Researcher: How does a nanobody grip a site made of strands and loops, where backbone groups and hydrophobic side chains lie among charged residues? The target is a bacterial cupin type-2 domain-containing protein.

Target sequence: MLVPLNEQRFIKFADIKFNEVGDGVRRKIMSYGPDIMSVYVEFKKGSIGALHRHPHRQITYIQKGSFKVHIGDETQVLGAGDHYYIPADIPHGVEALEDAILIDMFTPARADFLPGT

Starting nanobody: QVQLVESGGGLVQAGGSLRLSCAASRYDLSINVIAWFRRAPGKEREFVAAILGPDDSTYYADSVKGRFTISRDHAKNTVSLQMNSLRPEDTAVYYCAIPGEYGRITSAKSIAYWGQGTRVTVSA

Co-folded model of the target and the binder:
């Protein structure tokens, strides 16, 4: 399954609609090509991103609030400005400790996030 | 598809104990999030307990805290709920549950897969 190349070059936040992905969690898939994807995710306090794994490497930037972050067998609390890195296939998950925002960046792109893929 | 099977329910006197067990097919309970919910007669499903993360963090509803213990068995791929000091108010059908990718673990609407349930009746 292929992710479209260079479909959009300039991405304005207001032009992308939120998709509700769970109780208290909504996201915008902001920018992507085959090799990279950026996703903006809002969490209400107490919402989780359940532990999961994927082959995509991931960097996450925490824009607002704080999260309890699980990576492999390690756990840390991270807040605004902090980053974390997920190697391929390492289990990871998050728990929002307050209303919070993170930005997930993947390489390659998460084709499973795109409609019809 | 994921199937969840609860066991261990039954009739018990107030003050007694029961141990519920949940087994899953096609889902690794040893590292993933799993929760217990219950439904009392005439009520909606409510959160009971959850275990999540590699640090085995546990969360409990206030009504069961100190009396119930959630745990998991890596070798058997099962999750258990030890219920002590049972009260008539604990009478319910108990479900093990797997949350969807995102949501509040304490909310029934965040649950992707439900077991069939096991009935617990606590007599006065």
């Amino acid at each position: 399954m292929l992710v479209p190349l260079n479909e959009q070059r300039f991405i304005k936040f207001a032009d992308i609609k939120f998709n509700e992905v769970g109780d208290g969690v909504r996201r915008k898939i902001m920018s992507y090509g085959p090799d990279i994807m950026s996703v903006y995710v809002e969490f209400k306090k107490g919402s989780i991103g359940a532990l999961h794994r994927h082959p995509h490497r991931q960097i996450t930037y925490i824009q607002k609030g704080s999260f309890k972050v699980h990576i492999g067998d390690e756990t840390q609390v991270l807040g605004a400005g902090d980053h974390y890195y997920i190697p391929a296939d390492i289990p990871h998950g998050v728990e929002a400790l307050e209303d919070a925002i993170l930005i997930d960046m993947f390489t390659p792109a998460r084709a499973d996030f795109l409609p019809g893929t | 598809q994921v199937q969840l099977v609860e066991s261990g329910g039954g009739l018990v006197q107030a003050g007694g104990s029961l141990r519920l067990s949940c087994a899953a097919s096609r889902y690794d309970l040893s590292i993933n999030v799993i929760a217990w919910f219950r439904r009392a007669p005439g009520k909606e499903r409510e959160f009971v307990a959850a275990i999540l993360g590699p640090d085995d963090s546990t969360y409990y509803a206030d009504s069961v805290k100190g009396r119930f213990t959630i745990s998991r068995d890596h070798a058997k791929n099962t999750v258990s709920l030890q219920m002590n000091s049972l009260r008539p108010e604990d009478t319910a059908v108990y479900y093990c549950a797997i949350p969807g990718e995102y949501g509040r673990i304490t909310s029934a609407k965040s649950i992707a897969y439900w077991g069939q349930g096991t009935r617990v009746t606590v007599s006065a």

Modeller: Every structure and effect on binding here is computed, with nothing measured. Numbering runs sequentially along each chain, without an antibody scheme. Initially, CDR3 makes backbone hydrogen bonds with target Asp23, Ile48 and Ala50, while CDR2 meets the region around target Lys68 and His70.

Researcher: What comes of glutamine in place of Glu101 and histidine in place of Ser107, both in CDR3?

Modeller: Predicted affinity is higher, and both are kept. Gln101 retains the backbone pairing with target Ala50 and adds hydrogen bonds to that backbone and target His52. His107 bonds to target Asp23 as serine does, but also rests against it, and binder Arg104 gains a salt bridge there. Shedding a negative charge may help, though neither substitution is tested alone.

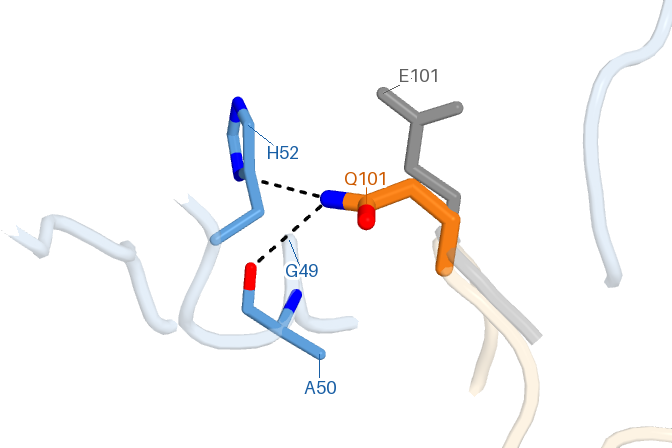
Glutamine (orange) in place of Glu101 (gray), with target Gly49, Ala50 and His52 in blue. Each close-up shows one of several predicted models, with close polar atoms joined by dashes; the text goes by what most predictions agree on, which may be fewer bonds.

Researcher: And leucine in place of Ser110 in CDR3?

Modeller: The modelled interface deteriorates sharply. Serine only grazes target Asp23, yet the mutant cannot be placed reliably. A bulky hydrophobic group may sit poorly beside that carboxylate.

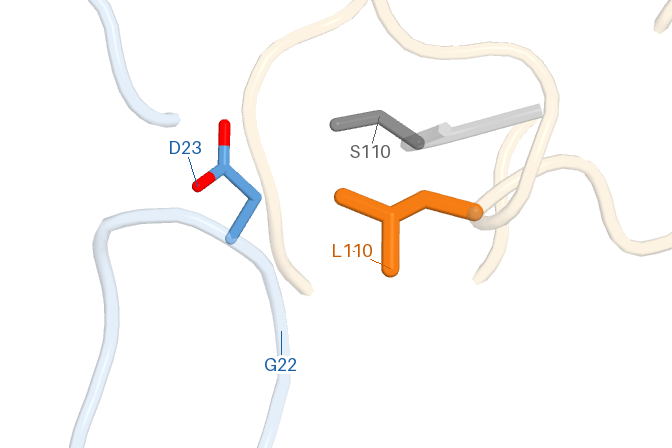
Leucine in place of Ser110, near target Gly22 and Asp23.

Researcher: What about glutamate in place of both Gly53 in CDR2 and Gly103 in CDR3?

Modeller: That comes out far behind in the prediction, with no dependable binding geometry. Gly53 brushes target His70, and Gly103 pairs with the backbone of target Ile48. Added bulk or charge at either could be responsible.

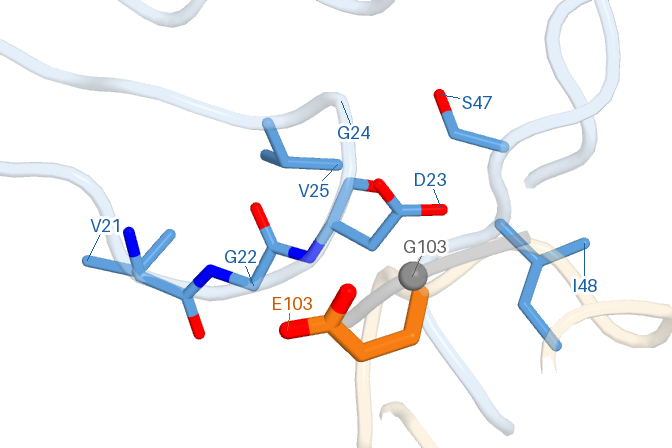
Glutamate in place of Gly103, laid onto the earlier design's pose near target Asp23, Ser47 and Ile48.

Researcher: Serine in place of Pro54 in CDR2, with glycine in place of Gln101?

Modeller: Predicted affinity is much lower, and the nanobody's position is uncertain. The mutant gives up the proline ring lying against target His70 and Asp73, and the amide reaching target Ala50 and His52. Both loops may also loosen.

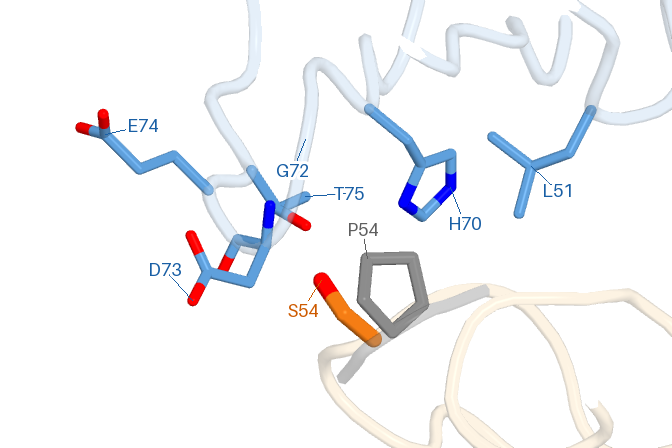
Serine in place of Pro54, near target Leu51, His70 and Asp73.

Researcher: How about phenylalanine in place of Gln101 and histidine in place of Gly103?

Modeller: The modelled interaction gets weaker. Both keep their backbone bonds, with Phe101 lying against target Gly49, Ala50 and His52, and His103 against target Ile48. However, glutamine's side-chain hydrogen bonds vanish, as does binder Arg104's backbone bond to target Asp23. The added packing apparently does not compensate.

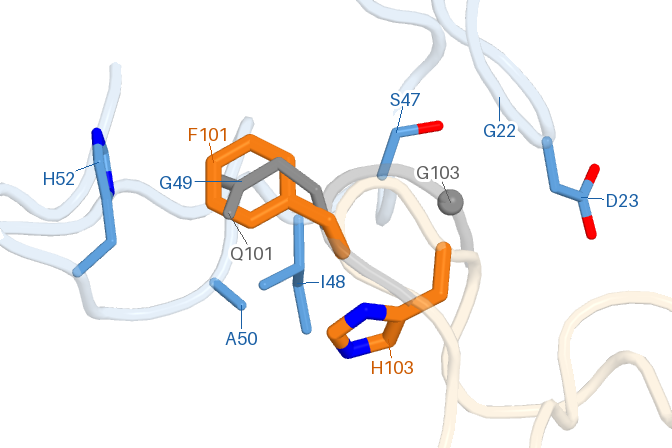
Phenylalanine in place of Gln101 and histidine in place of Gly103, with target Ile48, Ala50 and His52.

Researcher: What does methionine in place of Pro99 in CDR3 do?

Modeller: The modelled interface improves, making this the best design so far. Proline hardly reaches target Ile48, whereas methionine settles against it, probably covering that hydrophobic side chain better. Binder Leu52 takes over from Val33 in touching it too, and binder Ser110 gains a hydrogen bond to target Asp23.

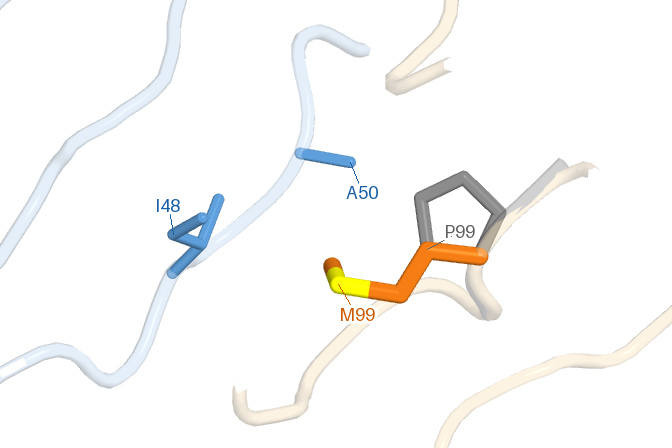
Methionine in place of Pro99, beside target Ile48 and Ala50.

Researcher: And alanine in place of Gly100 with serine in place of Gly103, in the same loop?

Modeller: Predicted affinity is far lower. Position 100 still only skims target Ala50, and Ser103 keeps the backbone bond. But binder Leu52 and Met99 lose hold of target Ile48, and Gln101 loses one bond to target Ala50, suggesting that these small additions shift the loop.

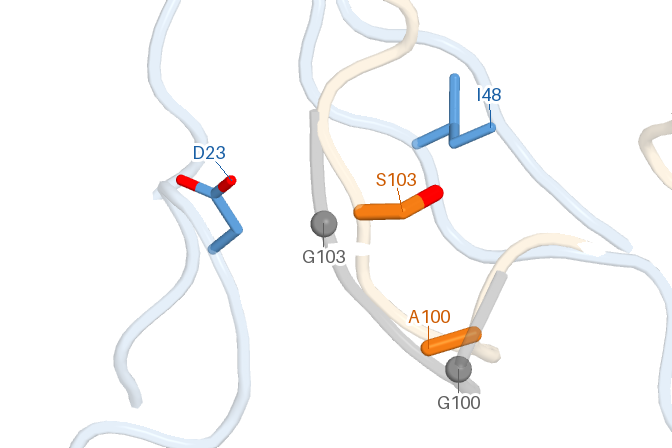
Alanine in place of Gly100 and serine in place of Gly103, with target Asp23 and Ile48.

Researcher: What about glycine in place of Gln101 by itself?

Modeller: The modelled interaction gets much weaker. Backbone pairing with target Ala50 survives, but the side-chain contacts with target Ala50 and His52 disappear. Glutamine evidently contributes more than its backbone.

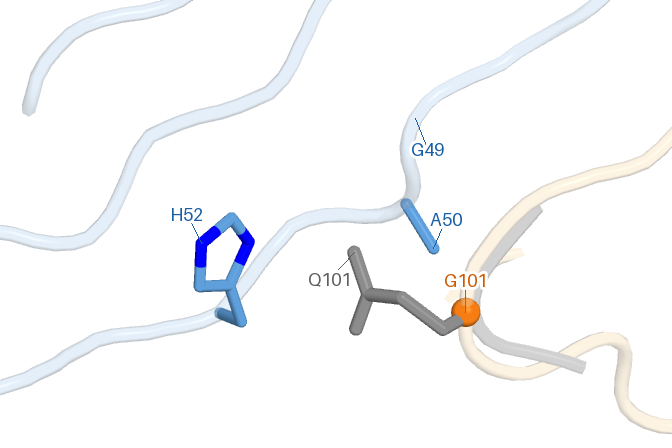
Glycine in place of Gln101, beside target Gly49, Ala50 and His52.

Researcher: Valine in place of Ile105 and lysine in place of Ala112, both in CDR3?

Modeller: This mutant comes out ahead in the prediction, and both substitutions carry forward. Valine leans on target Ile48 just as isoleucine does, and neither residue at 112 makes a lasting target contact. The contacts do not explain the gain.

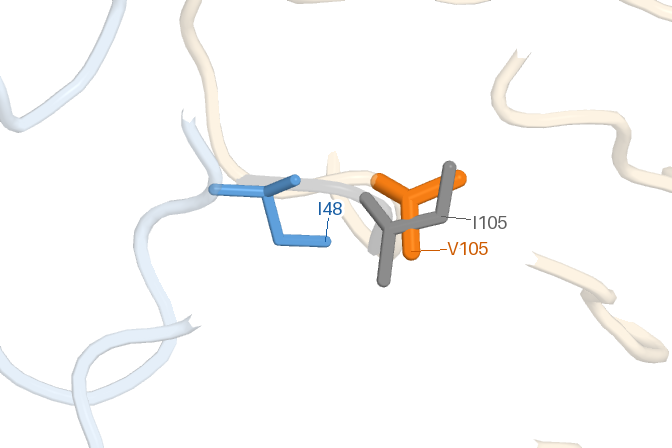
Valine in place of Ile105, beside target Ile48.

Researcher: How does valine in place of Pro54 fare with asparagine in place of Gly103?

Modeller: The modelled interface deteriorates greatly, leaving no trustworthy arrangement. In the best design so far, Pro54 nestles against target Leu51, His70 and Asp73, while Gly103 bonds to target Ile48. Either contact could be disturbed.

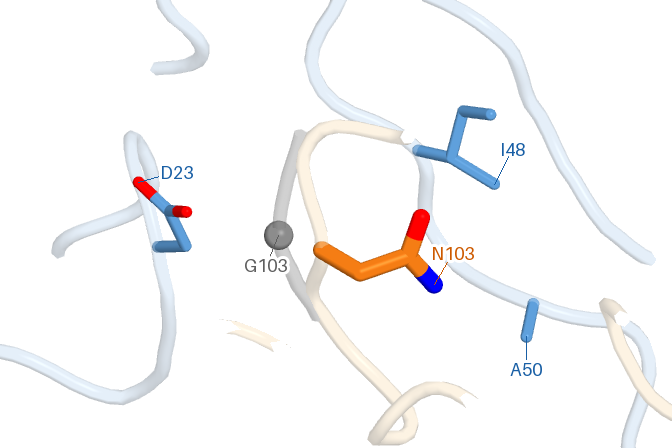
Asparagine in place of Gly103, near target Asp23, Ile48 and Ala50.

Researcher: And histidine in place of Gln101 with leucine in place of Gly103?

Modeller: Predicted affinity is much lower, and the complex is too uncertain to read new contacts from. Both original residues pair with the target backbone, at Ala50 and Ile48, so the substitutions may disrupt that alignment.

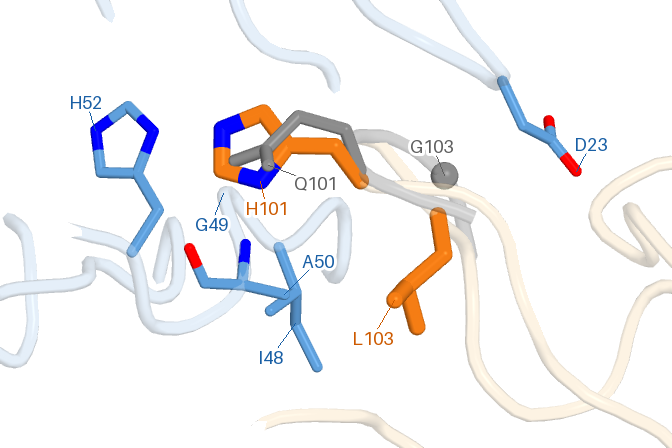
Histidine in place of Gln101 and leucine in place of Gly103, with target Ile48, Ala50 and His52.

Researcher: What about threonine in place of Gly103 alone?

Modeller: It falls far behind in the prediction, without a reliable placement. Changing this glycine is therefore enough, perhaps because pairing with target Ile48 calls for a close approach or backbone shape that suits glycine best.

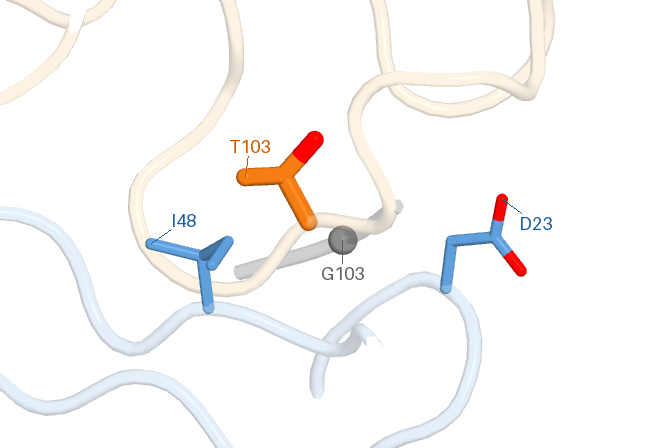
Threonine in place of Gly103, near target Asp23 and Ile48.

Researcher: Serine in place of Pro54, this time with alanine in place of Gly103?

Modeller: The modelled interaction gets far weaker, and no clear binding mode emerges. Even a methyl group may upset the pairing with target Ile48, although losing proline's packing around target His70 could also matter.

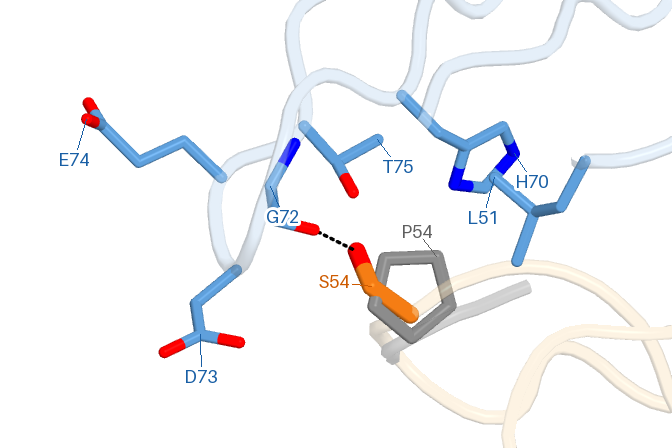
Serine in place of Pro54, with target Leu51, His70 and Asp73.

Researcher: What follows from methionine in place of Ile31 in CDR1 and histidine in place of Ser110?

Modeller: The modelled interface deteriorates severely. Ile31 grazes target Leu51, whereas Met31 meets target Pro91. His110 trades serine's hydrogen bond to target Asp23 for one to its backbone, pressing against it and target Gly22. Meanwhile, binder Lys109 loses a salt bridge to that aspartate, and binder Val105 leaves target Ile48. Those losses may outweigh the gains.

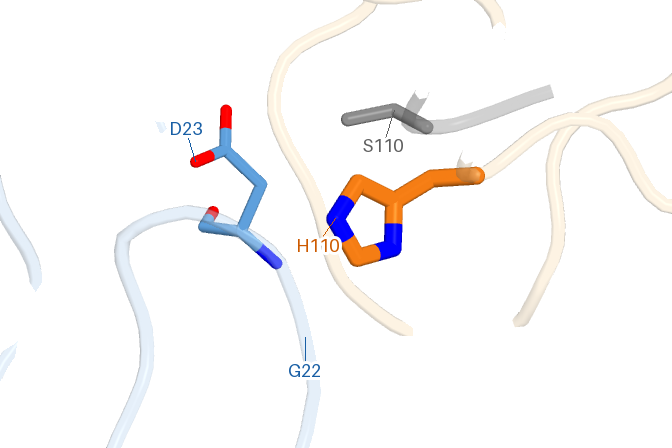
Histidine in place of Ser110, beside target Gly22 and Asp23.

Researcher: And valine in place of Gln101?

Modeller: Predicted affinity is lower. Valine preserves the backbone pairing with target Ala50, but lacks an amide for the extra hydrogen bond and no longer touches target His52.

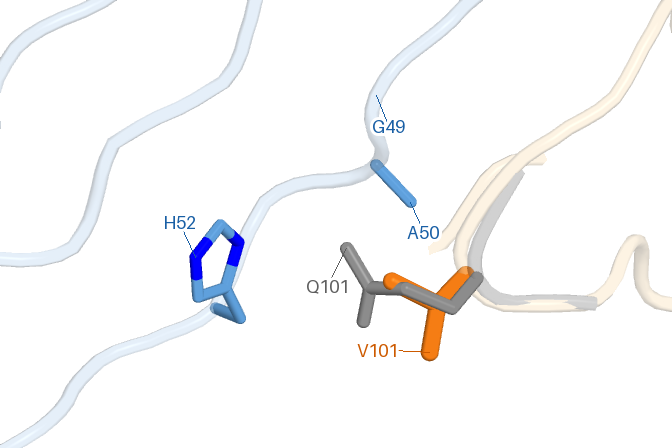
Valine in place of Gln101, near target Gly49, Ala50 and His52.

Researcher: Phenylalanine in place of Gly103?

Modeller: The prediction puts it far behind. The backbone bond persists and the ring contacts target Ile48 and Ala50, but binder Val33 loses target Ala50, and binder Leu52 loses target Ile48 and Glu95. The ring seems to displace existing packing.

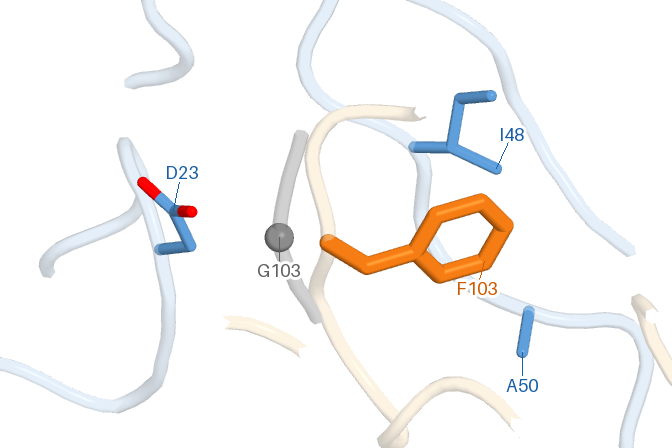
Phenylalanine in place of Gly103, with target Asp23, Ile48 and Ala50.

Researcher: Which design is best overall?

Modeller: The one carrying Met99, Gln101, Val105, His107 and Lys112. Its predicted affinity is far higher than the starting nanobody's, and its interface is modelled with moderate confidence.

Final sequence: QVQLVESGGGLVQAGGSLRLSCAASRYDLSINVIAWFRRAPGKEREFVAAILGPDDSTYYADSVKGRFTISRDHAKNTVSLQMNSLRPEDTAVYYCAIMGQYGRVTHAKSIKYWGQGTRVTVSA

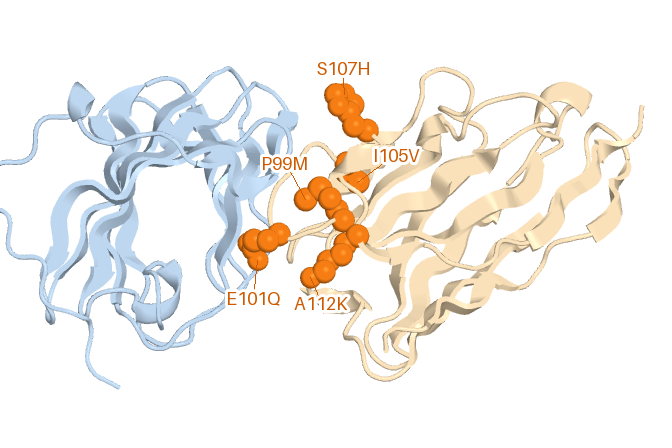
The final complex, with the target pale blue, the binder pale orange and the substituted side chains as orange spheres.

Researcher: So what does this target want from a binder?

Modeller: The predictions favor a CDR3 that pairs with the backbone of target Ile48 and Ala50, with glycine at 103 and glutamine at 101, whose side chain also reaches target His52. They favor hydrophobic cover for target Ile48 from binder Val33, Leu52, Met99 and Val105. Binder Tyr102, never varied, lies against target Val21, Val25 and Phe43.

Target Asp23 takes positive charges and hydrogen-bond donors from binder Arg104, His107, Lys109 and Ser110. In CDR2, Pro54 supplies packing, Asp55 and Ser57 engage target Lys68, and Tyr59 bonds to target Glu95.

The predictions argue against adding a side chain at binder position 103, removing the amide at 101 or putting bulk at 110. Replacing Pro54 also looks risky, though it is never changed alone.